Interviewer: The target is major urinary protein 20-like, from Gerbillinae.

Target sequence: MKLLLLLLGLGLTLASVHGQPFDPKELEGEWYTIRLASSRREKVEEEGSMRVFMEHMKAFKNKSIGFEFHTIVNEECVKHYVVADETTEPGKYSVEYDGHNKFTLFEADPDVYAIFELTNFKDGKSFKLVVLYAREPDVSQEIKNKFEDLREKHGISKANMVDLTKADACRRT

Starting minibinder: VISSRLIRLIEEAIEIARKIREALEELEEVRRRRGRGGRPTEEEEEEEERIIEKIAKLLWKLEGILRSIAREIAAQQ

Predicted structure:
Amino acid sequence: MKLLLLLLGLGLTLASVHGQPFDPKELEGEWYTIRLASSRREKVEEEGSMRVFMEHMKAFKNKSIGFEFHTIVNEECVKHYVVADETTEPGKYSVEYDGHNKFTLFEADPDVYAIFELTNFKDGKSFKLVVLYAREPDVSQEIKNKFEDLREKHGISKANMVDLTKADACRRT
Amino acid sequence: VISSRLIRLIEEAIEIARKIREALEELEEVRRRRGRGGRPTEEEEEEEERIIEKIAKLLWKLEGILRSIAREIAAQQ
């Protein structure tokens, strides 16, 4: 009983941070950034470091996830390759990018969309970011409503939401 | 005319290659310790596996940078 409660307690603790364990291989391939919302608006405004145009995700055999994306700096496309590692809490990841970040997968249909929630820590300050990715350049309003519900849950103002569906000048065929 | 973006990509590739060389030197040191006294411990095997995985992640980053370099060169013609 005590060992079973301990295992259930670990699972419940992970669920209480709104993340669920998942197989990183399900996220492999191409992705588009659809929407971003940040408690620090400047991070997702023009040339903000969190104004990330996702391109590709890769699963490593140790369950680490590689993210290939670009940002725009001085009107130029800057490509980034960062690797996130799973923490001791299954389904919770950390990555170094403009500070220290912790994130979980809030909800996904791996063939259609993925919604991540992230907290950034830098210089003794923190902020929250929620992100909607999709396999195609846009998604249905139903999926956008799921993102909107999460934004509201985190107390992030609608004015701090950006739509990137038509903003990516760097992605080429 | 060579763009600043291409130069930055080249500089990044050089830095990643340097990190790969350092990881290979680390791997060689781990293997040298193994060769001196017989079979490696579980700890030594785990250490080697961690270094190999680090190299795999660095190679992934380098591959992506090289593709970006090739695209940038092609776009200038």
């Amino acid at each position: 009983m005590k060992l079973l409660l301990l295992l259930l307690g670990l699972g419940l603790t992970l669920a209480s941070v709104h993340g669920q364990p998942f197989d990183p291989k399900e996220l492999e391939g191409e992705w588009y950034t659809i929407r971003l919302a940040s408690s620090r608006r400047e991070k997702v405004e023009e040339e903000g470091s969190m104004r990330v145009f996702m391109e590709h995700m890769k699963a490593f055999k140790n369950k680490s996830i590689g993210f290939e994306f670009h940002t725009i700096v001085n009107e130029e496309c800057v490509k980034h390759y960062v690797v996130a590692d799973e923490t001791t809490e299954p389904g919770k990841y950390s990555v170094e990018y403009d500070g220290h970040n912790k994130f979980t997968l809030f909800e996904a249909d791996p063939d259609v969309y993925a919604i991540f929630e992230l907290t950034n820590f830098k210089d003794g300050k923190s902020f929250k970011l929620v992100v909607l990715y999709a396999r195609e350049p846009d998604v249905s309003q139903e999926i956008k409503n799921k993102f909107e519900d999460l934004r509201e849950k985190h107390g992030i103002s609608k004015a701090n939401m950006v739509d990137l569906t038509k903003a990516d000048a760097c992605r080429r065929t | 005319v060579i763009s600043s973006r291409l130069i930055r990509l080249i500089e990044e590739a050089i830095e990643i290659a340097r990190k790969i060389r350092e990881a290979l030197e680390e791997l060689e040191e781990v293997r040298r310790r193994r060769g001196r006294g017989g079979r490696p411990t579980e700890e030594e095997e785990e250490e080697e596996e961690r270094i190999i995985e680090k190299i795999a992640k660095l190679l992934w980053k380098l591959e992506g940078i090289l593709r970006s370099i090739a695209r940038e060169i092609a776009a200038q013609q």

All structures and binding effects here come from computer models, and none is measured.

In the first round, what is the expected affinity change for K57Q?

Designer: A predicted increase, so the swap is kept. On the binder's second helix, Lys57 lies against the target's Phe60 and Val83, with a hydrogen bond to Ser64 and a salt bridge to Asp85. Gln57 keeps the packing, gives up the bridge and hydrogen-bonds to the target's Asn62 instead. A neutral side chain may be easier to bury beside those hydrophobic residues.

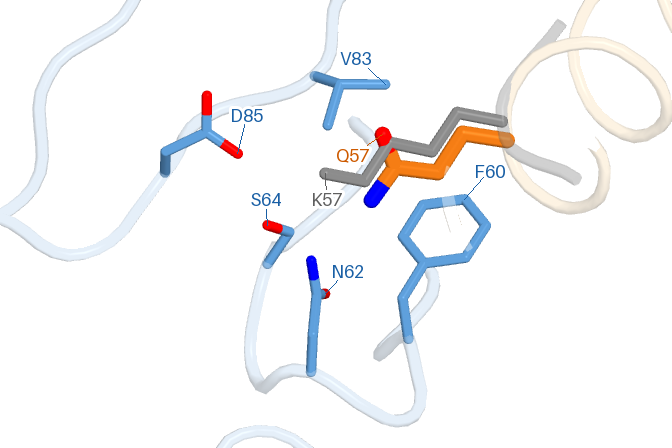
K57Q with target Phe60, Asn62, Ser64, Val83 and Asp85, showing the old side chain in gray, the new one in orange and target residues in blue. Only one of the repeated predictions is pictured each time, with dashes for its possible hydrogen bonds; the text follows the consensus of the predictions, so the two can differ.

Interviewer: Is predicted binding lower or higher after W60Y?

Designer: Much lower, so Trp60 stays. This second-helix residue spreads across the target's strands, touching Lys58, Phe60, Gly66, Phe67, Tyr81 and Val83. With tyrosine, the model finds no reliable placement for the binder. The smaller ring probably cannot cover the same surface.

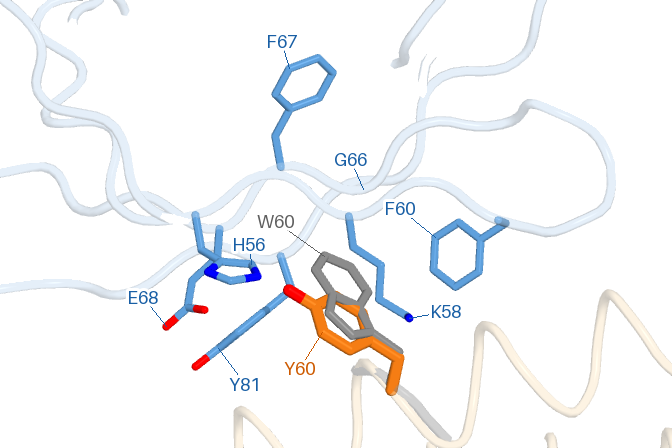
W60Y laid onto the earlier design's pose, with target residues including Lys58, Phe60, Gly66 and Tyr81.

Interviewer: Do E53N and R71E together do anything to binding?

Designer: Yes, they are predicted to strengthen it, and both carry forward. Binder position 53 rests against the target's loop residue Asn62 before and after. Farther along the second helix, Arg71 sits near the target's Lys79, another positive charge, whereas Glu71 has no lasting contact. Relief of that repulsion is plausible, but neither swap is tested alone.

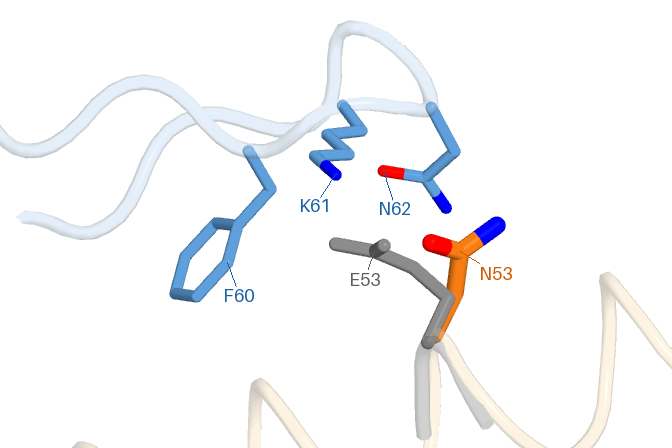
E53N with target Phe60, Lys61 and Asn62.

Interviewer: How does W60Y on this updated binder compare with the best design so far?

Designer: It is predicted to underperform badly again and is dropped. Tryptophan's broad contact around the target's Phe60 and Val83 gives way to an uncertain binding mode. The gains elsewhere apparently cannot make up for it.

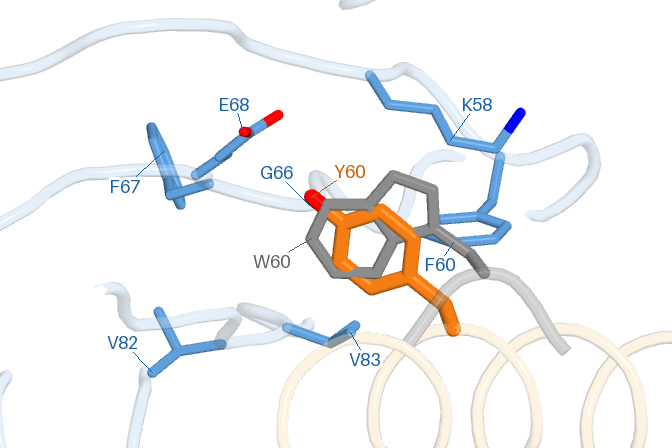
W60Y with target residues including Lys58, Phe60, Gly66 and Val83.

Interviewer: With R5K and L9M, does the binder become less sticky toward the target?

Designer: No, it is predicted to become stickier, and both swaps stay. On the first helix, Arg5 only grazes the target's Cys77, while Lys5 hydrogen-bonds to that residue's backbone and leans on the target's Glu76. Neither leucine nor methionine at binder position 9 makes steady contact. The binder's Ser68 also gains a hydrogen bond to the target's Tyr81. These new contacts may explain the gain, though the swaps' contributions cannot be separated.

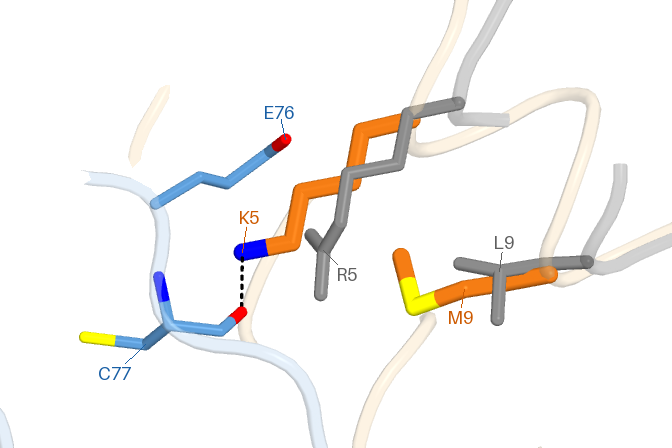
R5K and L9M with target Glu76 and Cys77.

Interviewer: What affinity change is expected for G64E?

Designer: A large predicted decrease, so Gly64 remains. Its backbone, in the second helix, hydrogen-bonds to the target's Tyr81. With glutamate, the binder has no dependable pose. Glycine probably allows a close approach that a long, charged side chain obstructs.

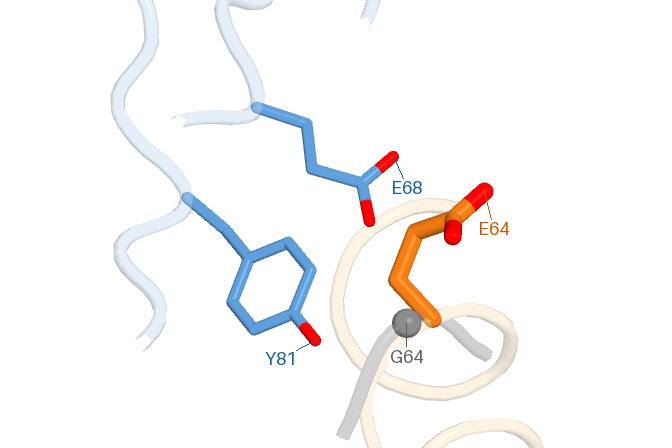
G64E with target Glu68 and Tyr81.

Interviewer: Is binding lower or higher after Q57T and W60G?

Designer: Far lower in the prediction, and both are discarded. Beforehand, Gln57 lies on the target's Phe60 and Val83, by now hydrogen-bonding to Ser64, while the binder's Trp60 covers the neighboring strand surface. Afterward, the model cannot place the binder with confidence. Losing the whole indole ring could suffice, given the tyrosine results, so threonine's effect is unknown.

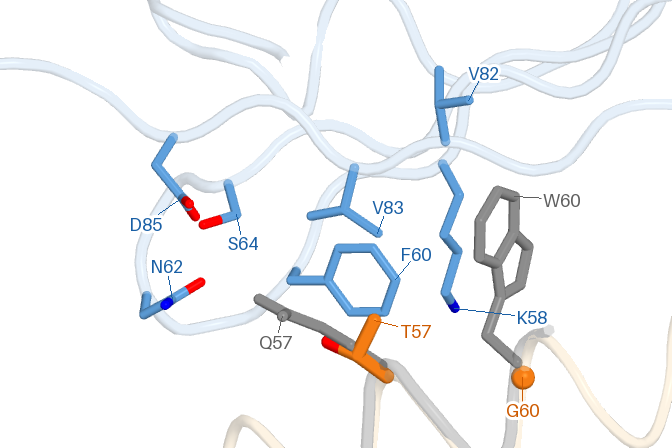
W60G and Q57T laid onto the earlier design's pose, with target residues including Lys58, Phe60, Ser64 and Val83.

Interviewer: Do R67E and S68R affect binding at all?

Designer: Yes, they are predicted to weaken it greatly, so neither is kept. On the second helix, Arg67 forms a salt bridge with the target's Glu68, and Glu67 has no steady partner. The binder's Arg68 trades serine's hydrogen bond to the target's Tyr81 for packing against that ring and Lys79. The binder's Lys5 loses its contacts too. Both swaps bring like charges toward each other, so either could be responsible.

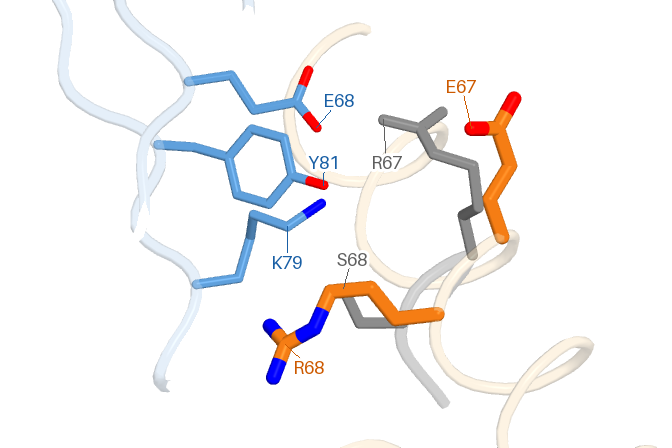
S68R and R67E with target Glu68, Lys79 and Tyr81.

Interviewer: How does I65T compare with the best design so far?

Designer: It probably matches it in predicted binding, and Ile65 is retained. This second-helix isoleucine rests on the target's Tyr81, which the smaller threonine only brushes. The hydrogen bond from the binder's Gln57 to the target's Ser64 also disappears. Neither contact seems decisive.

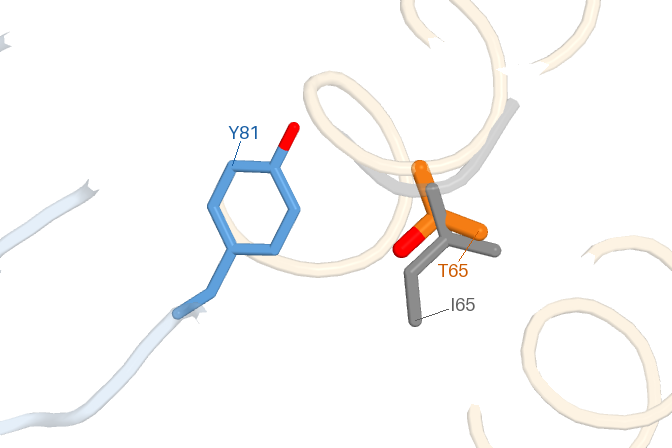
I65T with target Tyr81.

Interviewer: Do R8I and K61D make the binder less sticky?

Designer: Yes, much less sticky in the model, and both are dropped. Arg8 on the first helix forms a salt bridge with the target's Glu76, and Lys61 on the second lies against the target's Tyr81. The variant has no trustworthy pose. Isoleucine cannot form that bridge, and aspartate is short and charged for packing on a ring, but this round cannot divide the blame.

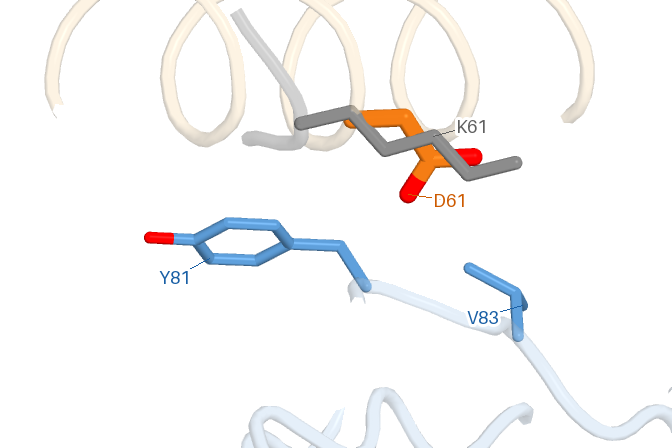
K61D with target Tyr81 and Val83.

Interviewer: What is the expected affinity change for R67Y?

Designer: A predicted decrease, so Arg67 stays. Tyrosine loses the salt bridge to the target's Glu68 and finds no stable contact in return. Because this swap comes alone, it supports a role for positive charge here.

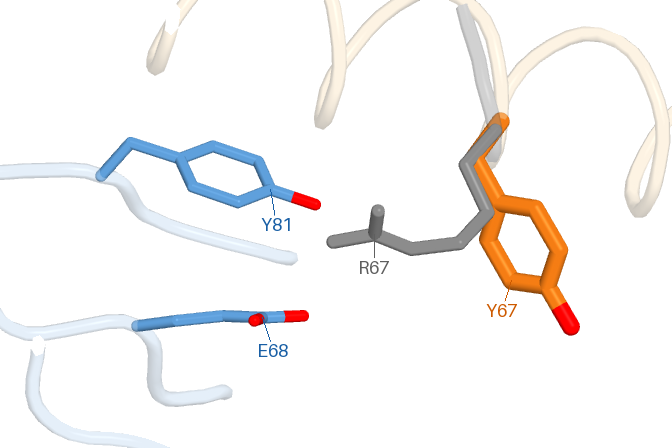
R67Y with target Glu68 and Tyr81.

Interviewer: Is predicted binding lower or higher after A56G?

Designer: Neither; it is essentially the same, and Ala56 remains. Both alanine and glycine at this second-helix position just skim the target's Phe60, so the methyl group seems to add little.

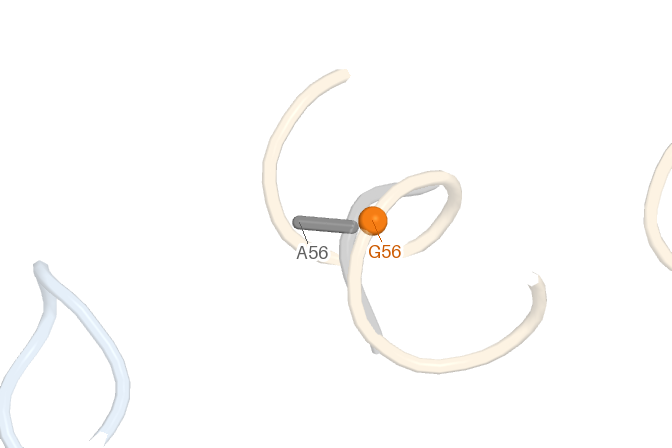
A56G, with no target residue close enough to be drawn.

Interviewer: Does K61W do anything to binding?

Designer: Not really; it is predicted to be neutral, so Lys61 is retained. Both side chains lie against the target's Tyr81. Lysine's hydrocarbon stretch and tryptophan's ring may supply comparable packing, which suggests that positive charge is not required here.

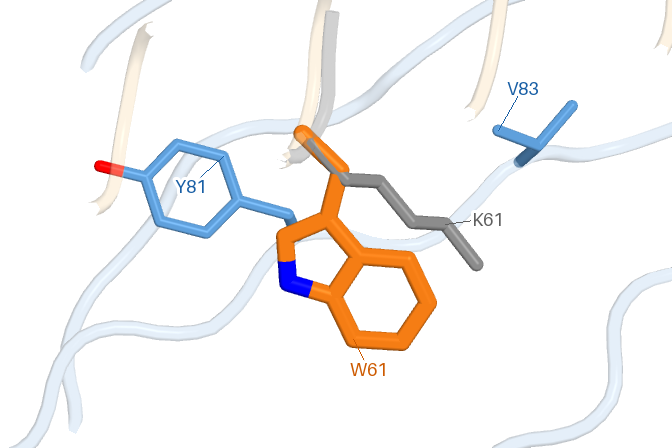
K61W with target Tyr81 and Val83.

Interviewer: Evaluate R8L with I65E against the best design so far.

Designer: The variant probably matches it in predicted binding and is not adopted. Leu8 loses the salt bridge to the target's Glu76, and the binder's Lys5 stops packing there. Glu65 makes only glancing contact with the target's Tyr81, much as threonine does. The Arg8 bridge therefore looks dispensable. That makes K61D the likelier culprit in the earlier pair, though it is never tested alone.

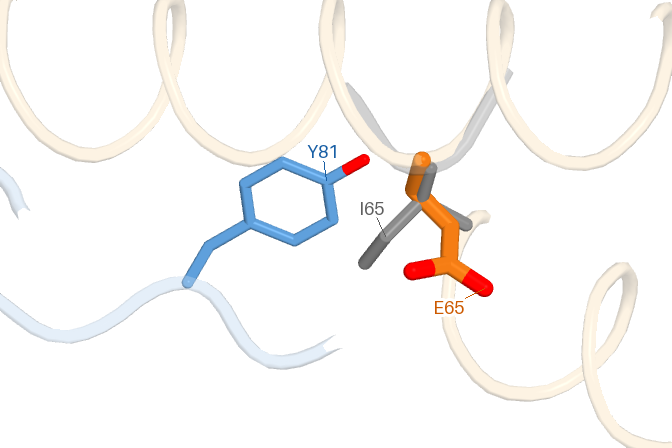
I65E with target Tyr81.

Interviewer: With S68D, does the binder become less sticky?

Designer: No, it is predicted to become stickier, and the swap is kept. Like serine, Asp68 hydrogen-bonds to the target's Tyr81. It also packs against that ring and the target's Lys79, forming a salt bridge with the lysine. These gains appear to outweigh the nearby negative charge of the target's Glu68 and the loss of packing between the binder's Lys5 and the target's Glu76.

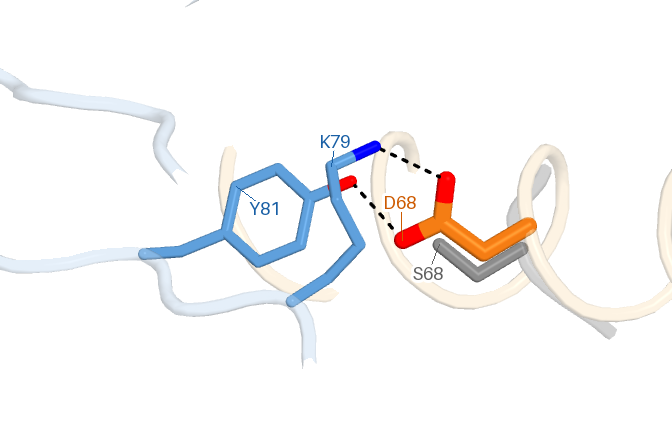
S68D with target Lys79 and Tyr81.

Interviewer: What affinity change is expected from K5M and W60I?

Designer: A large predicted decrease, so both are rejected. Methionine cannot reproduce Lys5's hydrogen bond to the backbone of the target's Cys77, and isoleucine lacks the broad ring that Trp60 lays across the strands. No convincing pose emerges. Tryptophan loss is the stronger suspect, since every variant without it fares very poorly, but K5M may contribute.

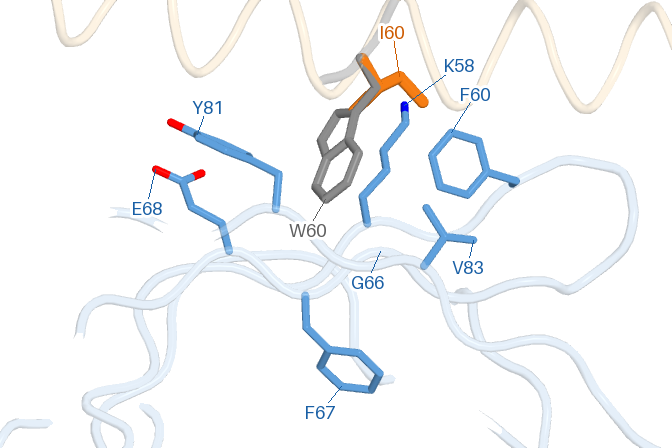
W60I laid onto the earlier design's pose, with target residues including Lys58, Phe60, Tyr81 and Val83.

Interviewer: Which design comes out best overall?

Designer: The one carrying R5K, L9M, E53N, K57Q, S68D and R71E. It is predicted to bind far better than the starting design, with a confidently modelled interface.

Final sequence: VISSKLIRMIEEAIEIARKIREALEELEEVRRRRGRGGRPTEEEEEEEERIINKIAQLLWKLEGILRDIAEEIAAQQ

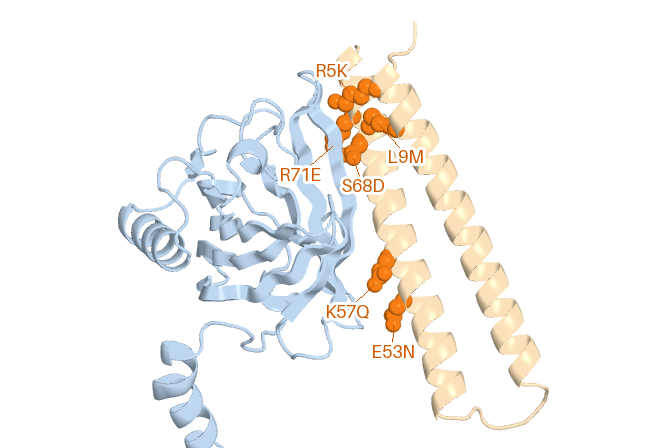
The final complex, with the target in pale blue, the binder in pale orange and side chains that differ from the start as orange spheres.

Interviewer: What does this target want from a binder?

Designer: The predictions favor a helix lying closely across its strands. Tryptophan at binder position 60 covers the patch around the target's Phe60, Tyr81 and Val83, and glycine at binder position 64 appears to leave room for Tyr81. Beside them, neutral Gln57 is preferred to lysine.

The favored charges complement the target's: binder Arg67 for target Glu68, and binder Asp68 for target Lys79. Lys5, Met9, Asn53 and Glu71 accompany predicted gains, but only as members of pairs.

Binder position 61 accepts a long or aromatic side chain against the target's Tyr81, while positions 8, 56 and 65 tolerate some change. The predictions argue against shrinking Trp60, crowding position 64 or removing Arg67's charge and, less certainly, against aspartate at 61 or positive residues near the target's Lys79.